# Substitutions in a nanobody against a Vibrio helicase

The target was a superfamily II DNA and RNA helicase from Vibrio, possibly a single domain of it: MHFNTTYDSTPANLAHHLMSDNSFSLLAKASAAPKWVLFTAQTELPERDYFVKHHVECEKVVQLKPSNQHNEMEVVIRALTNGNASAVVASDNFDANAKAQLLSLAERSNCCLIFTGTTKALLH

The binder began as this nanobody: QVQLQESGGGLVQAGGSLRLSCKASGIIFSSYAMTWYRQAPGKERELVALILSDGGTFTVDSVKGRFTISRDNVQNTVYLEMNNLKPEDTAVYYCNALNTRTGASYWGQGTQVTVSS

Folding the sequences together gives this model.
């Protein structure tokens, strides 16, 4: 699955504010591997220009479609464990215990896991 | 009241086998991902194997091919079959239940596994 180019010329995609420069640097390293950088359906995808600026290989970036069968946590667990991803970017809508366990799973599967908020949270 | 009770640990010689069980009560077991962790003396607790409610599994590389996680949703029990045990597998093994919809999480008390050389 290749990068989805559903971006258009609408104003002010704020998704790049949801991720630190350090997070983009981690994605750049992950995108150099022959594996996918996966964004869950619940995440807001930054504009292509921000991936390019941070040296993320855009062709490795895939945003997953919503699943009728699995909630986001199940999607993340499957993405971390199936060996096809070097990074997974997921929403921040998990409690602290769930995040800790997902991060432990990511570490043991040698996959980078990043949690990201929404642009609604930025407008606070 | 939620309870997770591990059993099946003990002392075994290297190359031997054990089967751990974790029986759950007070939860809707089929709604939970089940995970085995272990903690050796002086080390941090580490994930060993995970099984999703629909049977999908993950096992860490250091035990892959030797350990198998499984679940019985009728008996509300998760298992860890441990074969070809090595002294470095010596640890307290804990089961964990994680509700993948709500994030609620529960731990058992642990069962000791000791592998002698």
């Amino acid at each position: 699955m290749h990068f989805n180019t559903t971006y258009d010329s609408t104003p002010a995609n704020l998704a790049h504010h949801l991720m630190s420069d350090n997070s983009f640097s981690l994605l750049a390293k992950a995108s150099a591997a022959p594996k996918w950088v996966l964004f869950t359906a619940q995440t807001e995808l930054p504009e292509r220009d921000y991936f390019v600026k941070h040296h993320v290989e855009c062709e490795k970036v895939v945003q997953l479609k919503p699943s009728n069968q699995h909630n986001e946590m199940e999607v993340v667990i499957r993405a971390l464990t199936n060996g096809n991803a070097s990074a997974v970017v997921a929403s921040d809508n998990f409690d602290a215990n769930a995040k800790a366990q997902l991060l432990s799973l990511a570490e043991r599967s040698n996959c980078c896991l990043i949690f990201t908020g929404t642009t609604k949270a930025l407008l606070h | 009241q939620v309870q997770l009770q591990e059993s099946g640990g003990g002392l075994v010689q290297a190359g031997g086998s054990l089967r751990l069980s974790c029986k759950a009560s007070g939860i809707i077991f089929s709604s939970y991902a089940m995970t085995w962790y272990r903690q050796a003396p002086g080390k941090e607790r580490e994930l060993v194997a995970l099984i999703l409610s629909d049977g999908g599994t993950f096992t860490v590389d250091s035990v892959k091919g030797r350990f198998t996680i499984s679940r019985d949703n009728v008996q509300n029990t998760v298992y860890l079959e441990m074969n070809n045990l090595k002294p470095e597998d010596t640890a307290v093994y804990y089961c964990n239940a994680l509700n993948t919809r709500t994030g609620a999480s529960y731990w058992g008390q642990g069962t000791q596994v000791t592998v002698s050389s």

The site was largely helical, with the target's hydrophobic Met73, Ile77 and Leu105 lying among its charged Glu74, Arg78 and Arg108. The binder's CDR2 loop covered target Ile77, Arg78 and Leu105, its CDR3 reached target Met73, Glu74 and Gln101, and its framework met target Arg108. Numbering is sequential along each chain and follows no antibody scheme.

All structures and outcomes here were computed rather than measured. Each mutant was built on the running best and compared with it, and its substitutions were carried forward only if it came out ahead.

1. Changing binder leucine 50 to glutamine and aspartate 54 to glutamate rendered the nanobody far less sticky in the prediction. In CDR2, Leu50 had rested against target Ile77 and Leu105, while Asp54 formed a salt bridge with target Arg78. The mutant could not be placed reliably. Glutamate kept the charge, so a polar amide on a hydrophobic patch seemed the likelier problem, though the longer acid may also have fitted poorly.

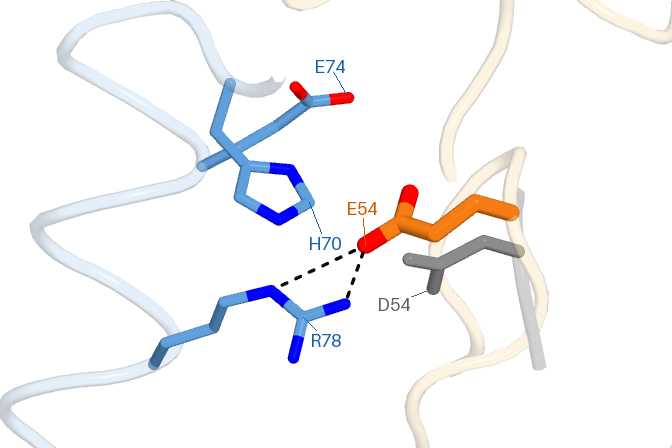
Aspartate 54 to glutamate, with the old side chain gray, the new one orange, and target His70, Glu74 and Arg78 blue. These views use one predicted model apiece and draw its polar contacts as dashes; some don't hold up in repeat predictions, and the text doesn't count them.

2. The model suggested that changing binder asparagine 99 to tyrosine and threonine 100 to asparagine left affinity far lower. In CDR3, Asn99 had only grazed target Met73, but Thr100 had packed against target Met73 and Glu74, hydrogen-bonded to that glutamate and made a backbone hydrogen bond with target Asn71. No dependable pose emerged, perhaps because this closely fitted threonine had been disturbed.

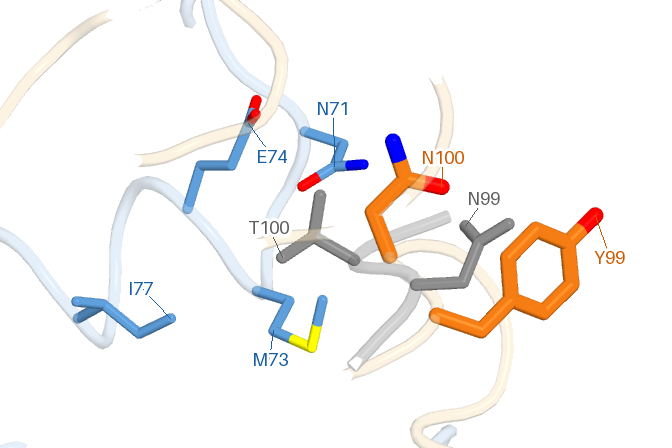
Threonine 100 to asparagine and asparagine 99 to tyrosine, beside target Asn71, Met73, Glu74 and Ile77.

3. Converting binder leucine 52 to glutamate and phenylalanine 58 to glutamine greatly weakened predicted binding. Both lay in CDR2, Leu52 against target Ile77 and Arg78, and Phe58 across target Thr81, Leu105, Arg108 and Ser109. The mutant's placement was uncertain. Glutamate might in principle have paired with the nearby arginine, but the loss of two nonpolar surfaces probably mattered more.

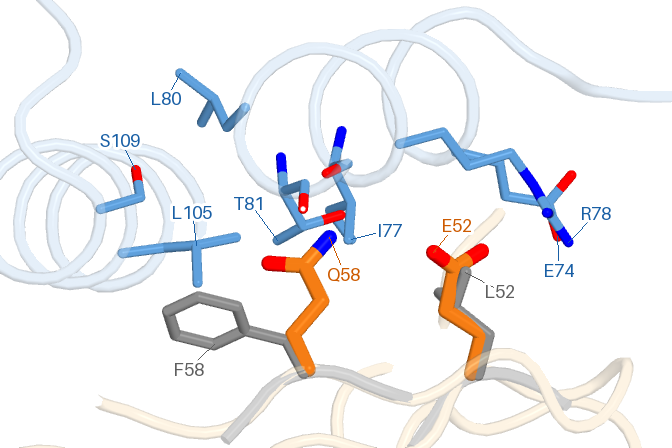
Phenylalanine 58 to glutamine and leucine 52 to glutamate, overlaid on the earlier pose near target Ile77, Arg78, Thr81 and Leu105.

4. In modelled binding, the mutant taking binder phenylalanine 58 to tyrosine and serine 105 to glutamine was severely impaired. One substitution added a hydroxyl to the ring beside target Thr81 and Leu105; the other lengthened a CDR3 residue that had hydrogen-bonded to target Gln101. Either might have crowded the interface, but there was no trustworthy pose to show it.

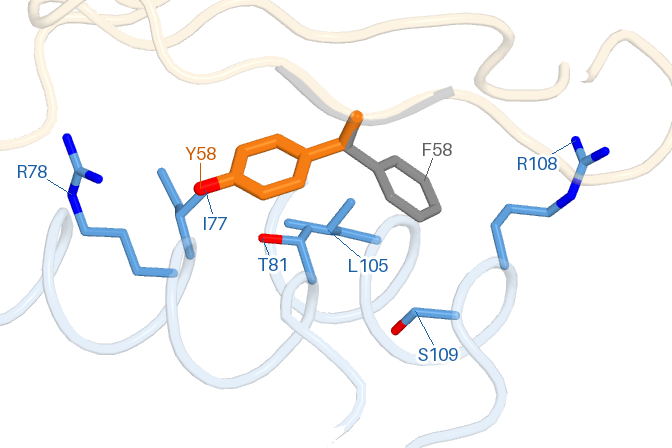
Phenylalanine 58 to tyrosine, overlaid on the earlier pose near target Thr81, Leu105, Arg108 and Ser109.

5. Changing binder glycine 56 to aspartate and glycine 103 to tryptophan appeared beneficial to predicted binding. Neither glycine had offered much contact. Now Asp56 in CDR2 joined Asp54 in pairing with target Arg78, and Trp103 in CDR3 spread over target Met73, Asn93, Phe94, Asp95 and Ala98. A complementary charge and a broad ring could each have helped by engaging underused surface. Both substitutions entered the running best.

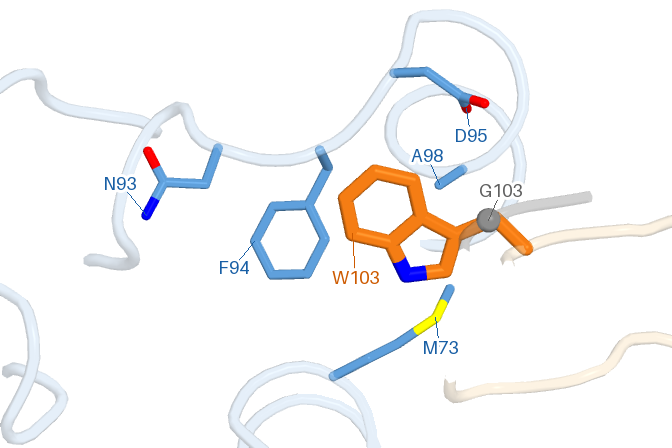
Glycine 103 to tryptophan, with target Met73, Asn93, Phe94, Asp95 and Ala98.

6. Taking binder phenylalanine 58 to leucine and leucine 98 to tyrosine made the modelled nanobody much less sticky. Phe58 had covered target Thr81, Leu105 and Ser109, and Leu98 in CDR3 had touched target Met73 and Gln101. The complex was too uncertain to read. Leucine may have underfilled the space left by the flat ring, while tyrosine may have been too long for its site.

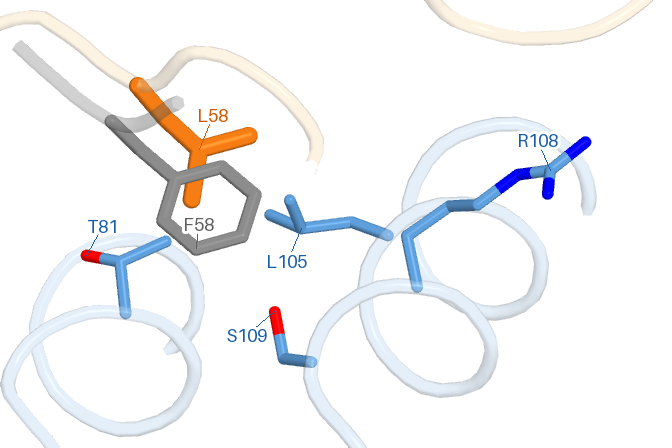
Phenylalanine 58 to leucine, with target Thr81, Leu105, Arg108 and Ser109.

7. According to the model, changing binder serine 31 to asparagine and serine 53 to valine lowered affinity. These CDR1 and CDR2 positions made no lasting target contact before or after. Binder Leu50 lost its packing against target Ile77, possibly through a shift in loop shape, but direct contacts did not explain the result.

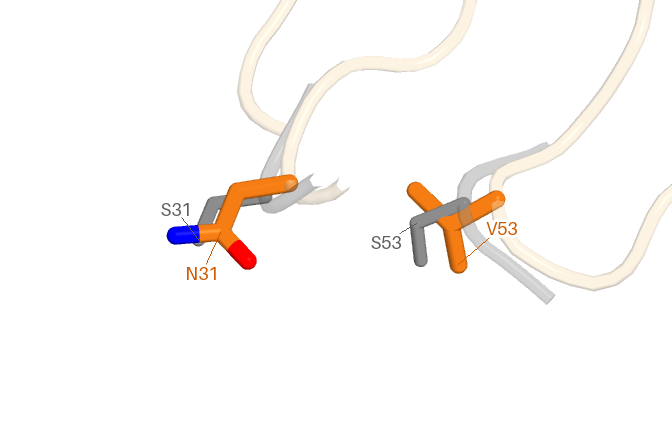
Serine 31 to asparagine and serine 53 to valine, with no target residue near enough to draw.

8. Converting binder phenylalanine 58 to tyrosine and leucine 98 to phenylalanine weakened computed binding. Tyr58 kept the ring's packing and hydrogen-bonded to the backbone of target Arg108, while Phe98 additionally reached target Ala98. Target Gln101 gained hydrogen bonds with binder Tyr37 and Asn96 but lost the one with binder Ser105, and binder Leu50 left target Ile77. The added contacts may have come at the cost of the overall fit.

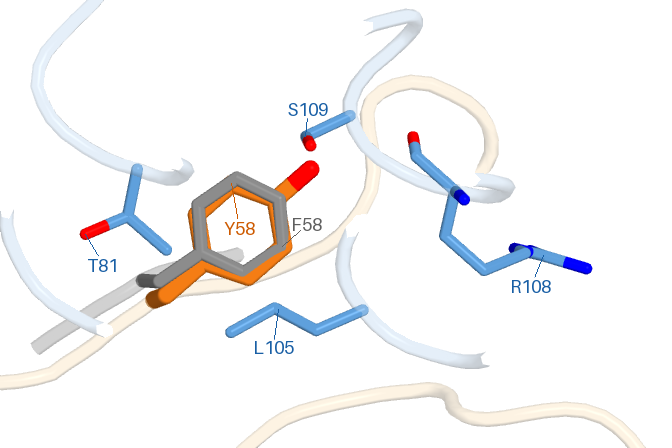
Phenylalanine 58 to tyrosine, with target Thr81, Leu105, Arg108 and Ser109.

9. In predicted binding, the mutant taking binder isoleucine 28 to proline and alanine 33 to methionine was improved. Neither CDR1 position had steadily touched the target. Pro28 still did not, but the long, flexible Met33 reached target Ile77, a plausible hydrophobic gain, although proline might also have stiffened the loop. Binder Tyr37 gained a hydrogen bond to target Gln101, while binder Leu50 and Leu98 lost contact with target Ile77 and Gln101, respectively. This mutant became the running best.

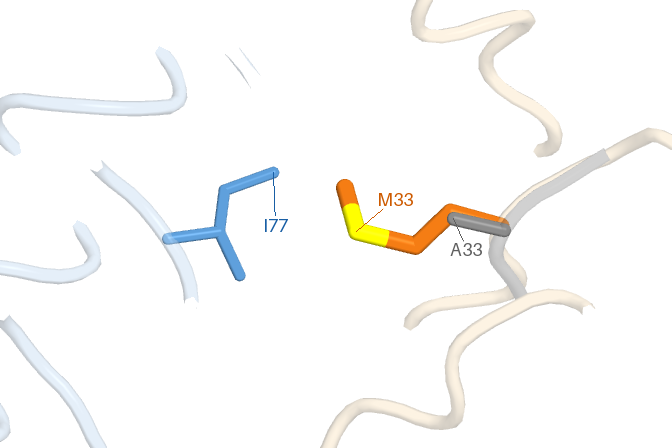
Alanine 33 to methionine, beside target Ile77.

10. Changing binder threonine 100 to leucine and serine 105 to phenylalanine appeared detrimental to modelled binding. Leu100 kept the backbone bond and added packing against target Ile77, but lost the hydrogen bond to target Glu74. Phe105 lay against target Asn97, giving up the bond to target Gln101. Extra nonpolar contact apparently did not repay the loss of two small hydrogen-bonding side chains.

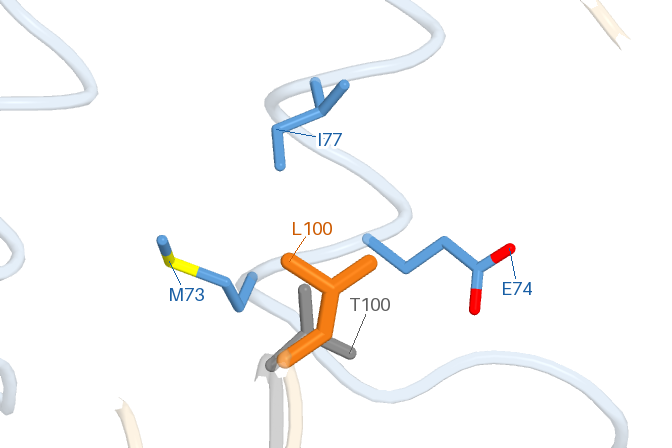
Threonine 100 to leucine, with target Met73, Glu74 and Ile77.

11. Taking binder leucine 52 to glycine and arginine 101 to glutamate was predicted to render the nanobody far less sticky. Glycine removed the side chain that had lain against target Ile77 and Arg78. In CDR3, Arg101 had formed a salt bridge with target Glu74, so reversing its charge probably introduced repulsion. No convincing pose remained, and the two effects could not be separated.

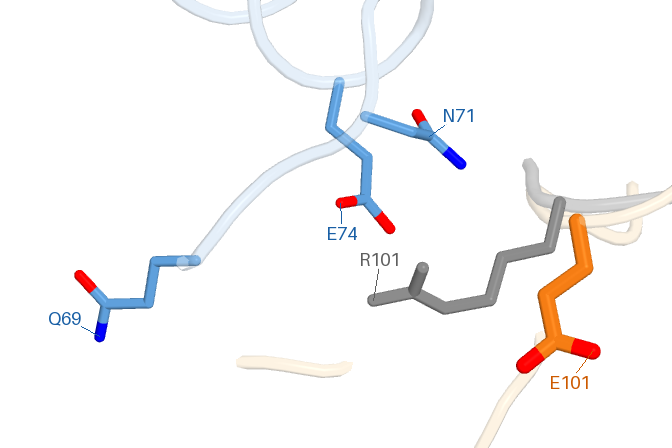
Arginine 101 to glutamate, overlaid on the earlier pose near target Gln69, Asn71 and Glu74.

12. The model indicated that changing binder threonine 100 to isoleucine and arginine 101 to tryptophan left affinity much lower. Both original residues had engaged target Glu74, one by a hydrogen bond and the other by charge. Isoleucine kept threonine's branching without its hydroxyl, and tryptophan was bulky and neutral. The pose was unreliable, plausibly because the target's carboxylate had lost both partners.

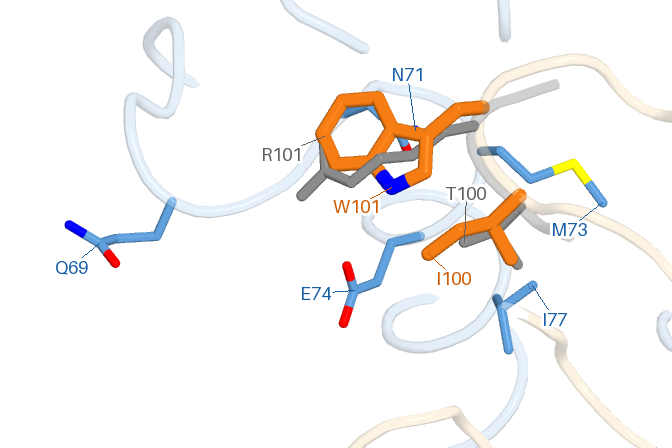
Threonine 100 to isoleucine and arginine 101 to tryptophan, with target Gln69, Asn71, Met73, Glu74 and Ile77.

13. Converting binder asparagine 96 to leucine and tryptophan 103 to asparagine sharply weakened expected binding. In CDR3, Leu96 touched target Gln101 but could not reproduce asparagine's hydrogen bond, and binder Ser105 lost its bond to the same residue. Asn103 kept only target Ala98, leaving target Asn93, Phe94 and Asp95. Both the lost bonds and the smaller footprint may have contributed.

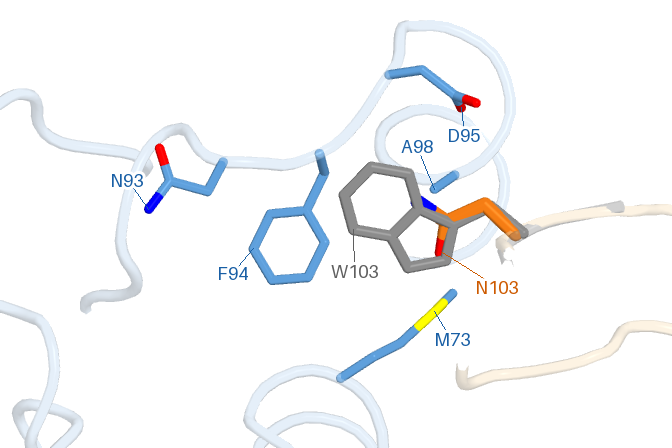
Tryptophan 103 to asparagine, with target Met73, Asn93, Phe94, Asp95 and Ala98.

14. In computed binding, the mutant taking binder leucine 98 to phenylalanine and tryptophan 103 to serine was about unchanged. Ser103 exchanged broad packing for a hydrogen bond to target Asp95 and a backbone bond with target Asn97. Phe98 extended beyond target Met73 to target Asn97, Ala98 and Gln101, while binder Ser105 lost its hydrogen bond. The new ring and polar contacts may have offset the missing tryptophan. The running best kept Leu98 and Trp103.

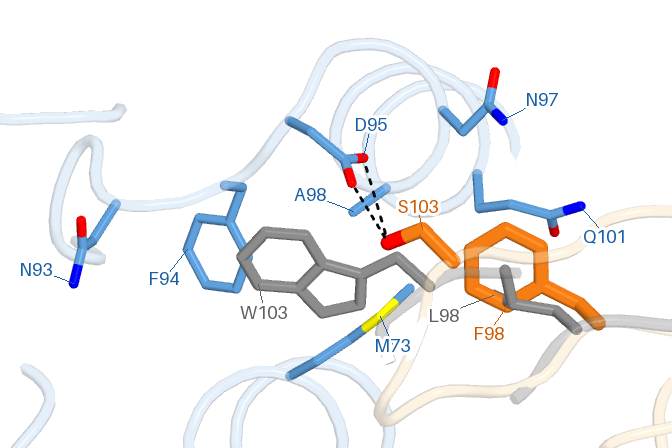
Tryptophan 103 to serine and leucine 98 to phenylalanine, near target Met73, Asp95, Asn97, Ala98 and Gln101.

15. Changing binder leucine 50 to alanine and aspartate 56 to asparagine appeared highly detrimental to predicted binding. Ala50 fell short of target Leu105, and neutral Asn56 merely brushed target Arg78, where aspartate had made a salt bridge. Small packing gains elsewhere did not compensate, suggesting that CDR2 needed the hydrophobic reach, the negative charge or both.

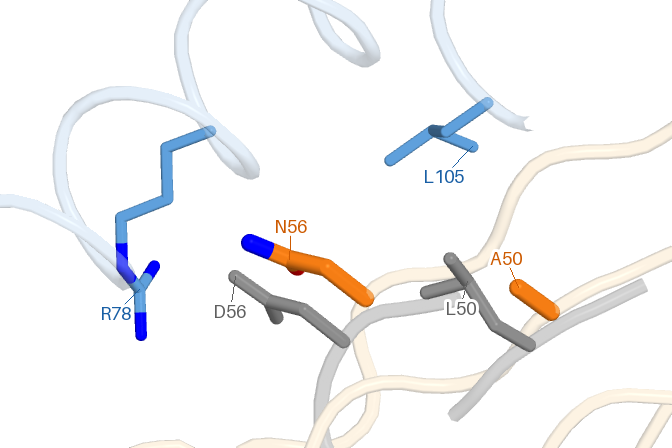
Aspartate 56 to asparagine and leucine 50 to alanine, with target Arg78 and Leu105.

16. Taking binder leucine 52 to phenylalanine and tryptophan 103 to serine made the nanobody much less sticky in the model. Phe52 kept leucine's contacts and added target Glu74, against which binder Thr100 no longer packed. Binder Tyr37 also lost its bond to target Gln101. This time Ser103 made no hydrogen bonds and only skimmed the target, so its earlier tolerance may have depended on binder Phe98.

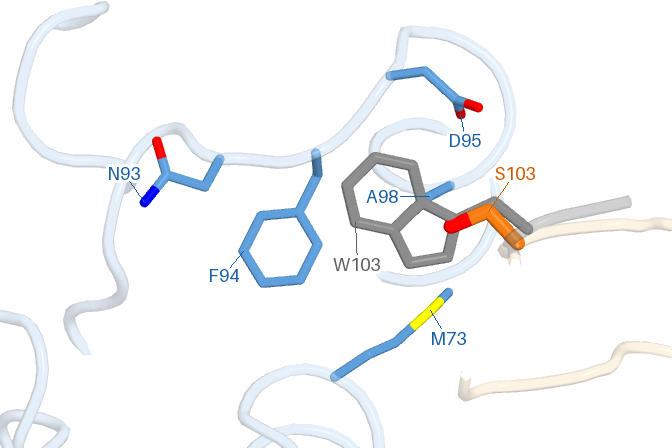
Tryptophan 103 to serine, with target Met73, Asn93, Phe94, Asp95 and Ala98.

17. The model suggested that changing binder leucine 52 to phenylalanine and arginine 101 to serine reduced affinity. Phe52 again reached target Glu74, while Ser101 traded the salt bridge with that residue for a hydrogen bond to target Asn71. Binder Asp54 now sat near the like-charged target Glu74, and binder Leu47 and Leu50 both lost target Leu105. Poorer charge balance and loosened packing could each have explained the decline.

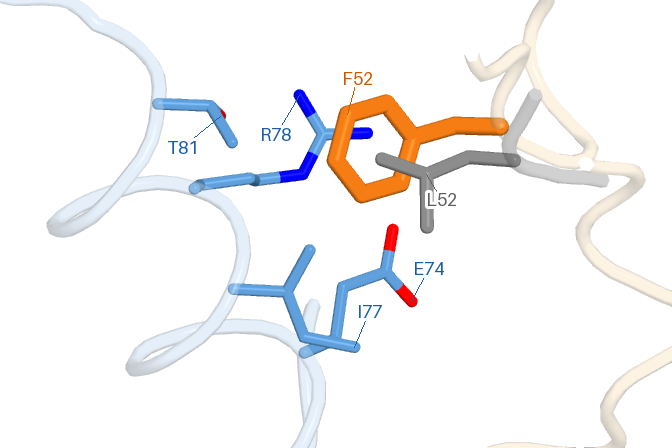
Leucine 52 to phenylalanine, with target Glu74, Ile77, Arg78 and Thr81.

18. Converting binder threonine 35 to histidine and threonine 100 to tryptophan greatly weakened predicted binding. Thr35 in CDR1 had made no stable target contact, whereas Thr100 had fitted among target Asn71, Met73 and Glu74. The mutant found no credible placement. Tryptophan lacked the hydroxyl and was probably too large there, though histidine might also have disturbed the binder itself.

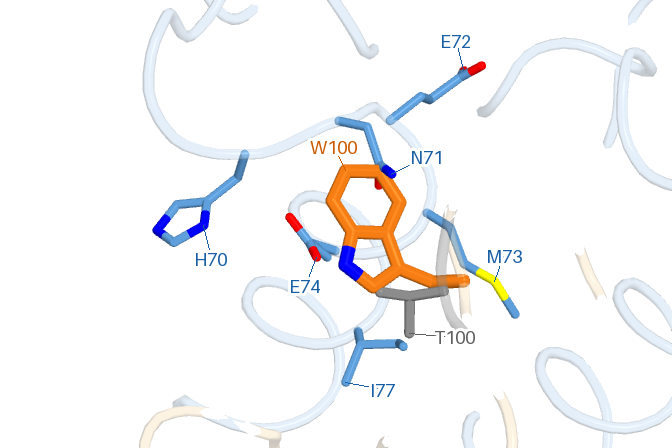
Threonine 100 to tryptophan, overlaid on the earlier pose near target Asn71, Met73, Glu74 and Ile77.

The best design overall was mutant 9: QVQLQESGGGLVQAGGSLRLSCKASGIPFSSYMMTWYRQAPGKERELVALILSDGDTFTVDSVKGRFTISRDNVQNTVYLEMNNLKPEDTAVYYCNALNTRTWASYWGQGTQVTVSS

It carried isoleucine 28 to proline, alanine 33 to methionine, glycine 56 to aspartate and glycine 103 to tryptophan. Its interface was modelled with confidence, and its predicted binding was far better than that of the starting nanobody.

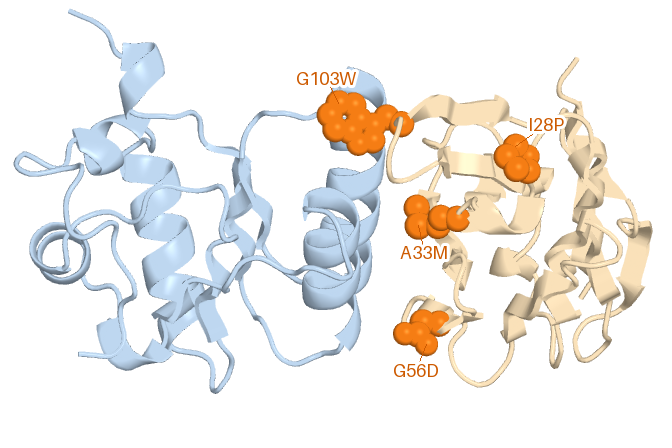
The whole final complex, with the target pale blue, the binder pale orange and the side chains that differ from the start as orange spheres.

Against this target, the predictions favored a hydrophobic center, with binder Met33, Leu47, Leu50, Leu52 and Phe58 covering target Ile77, Thr81 and Leu105. Around it they favored matched charges: binder Asp54 and Asp56 at target Arg78, and binder Arg101 at target Glu74, alongside the unvaried pairing of binder Glu46 with target Arg108. In CDR3 they favored a small hydroxyl-bearing threonine at 100, hydrogen-bonding residues at 96 and 105 facing target Gln101, and a broad aromatic ring at 103, where serine was tolerated only together with phenylalanine at 98.

Since substitutions always came in pairs, these preferences for single positions remained inferences. The predictions disfavored mutants that shrank the hydrophobic CDR2 residues or made them polar, removed salt bridges, or replaced binder Thr100, and additional contacts alone did not ensure a gain. Both predicted improvements kept the main contact residues and grew side chains from glycine or alanine positions that had scarcely touched the target.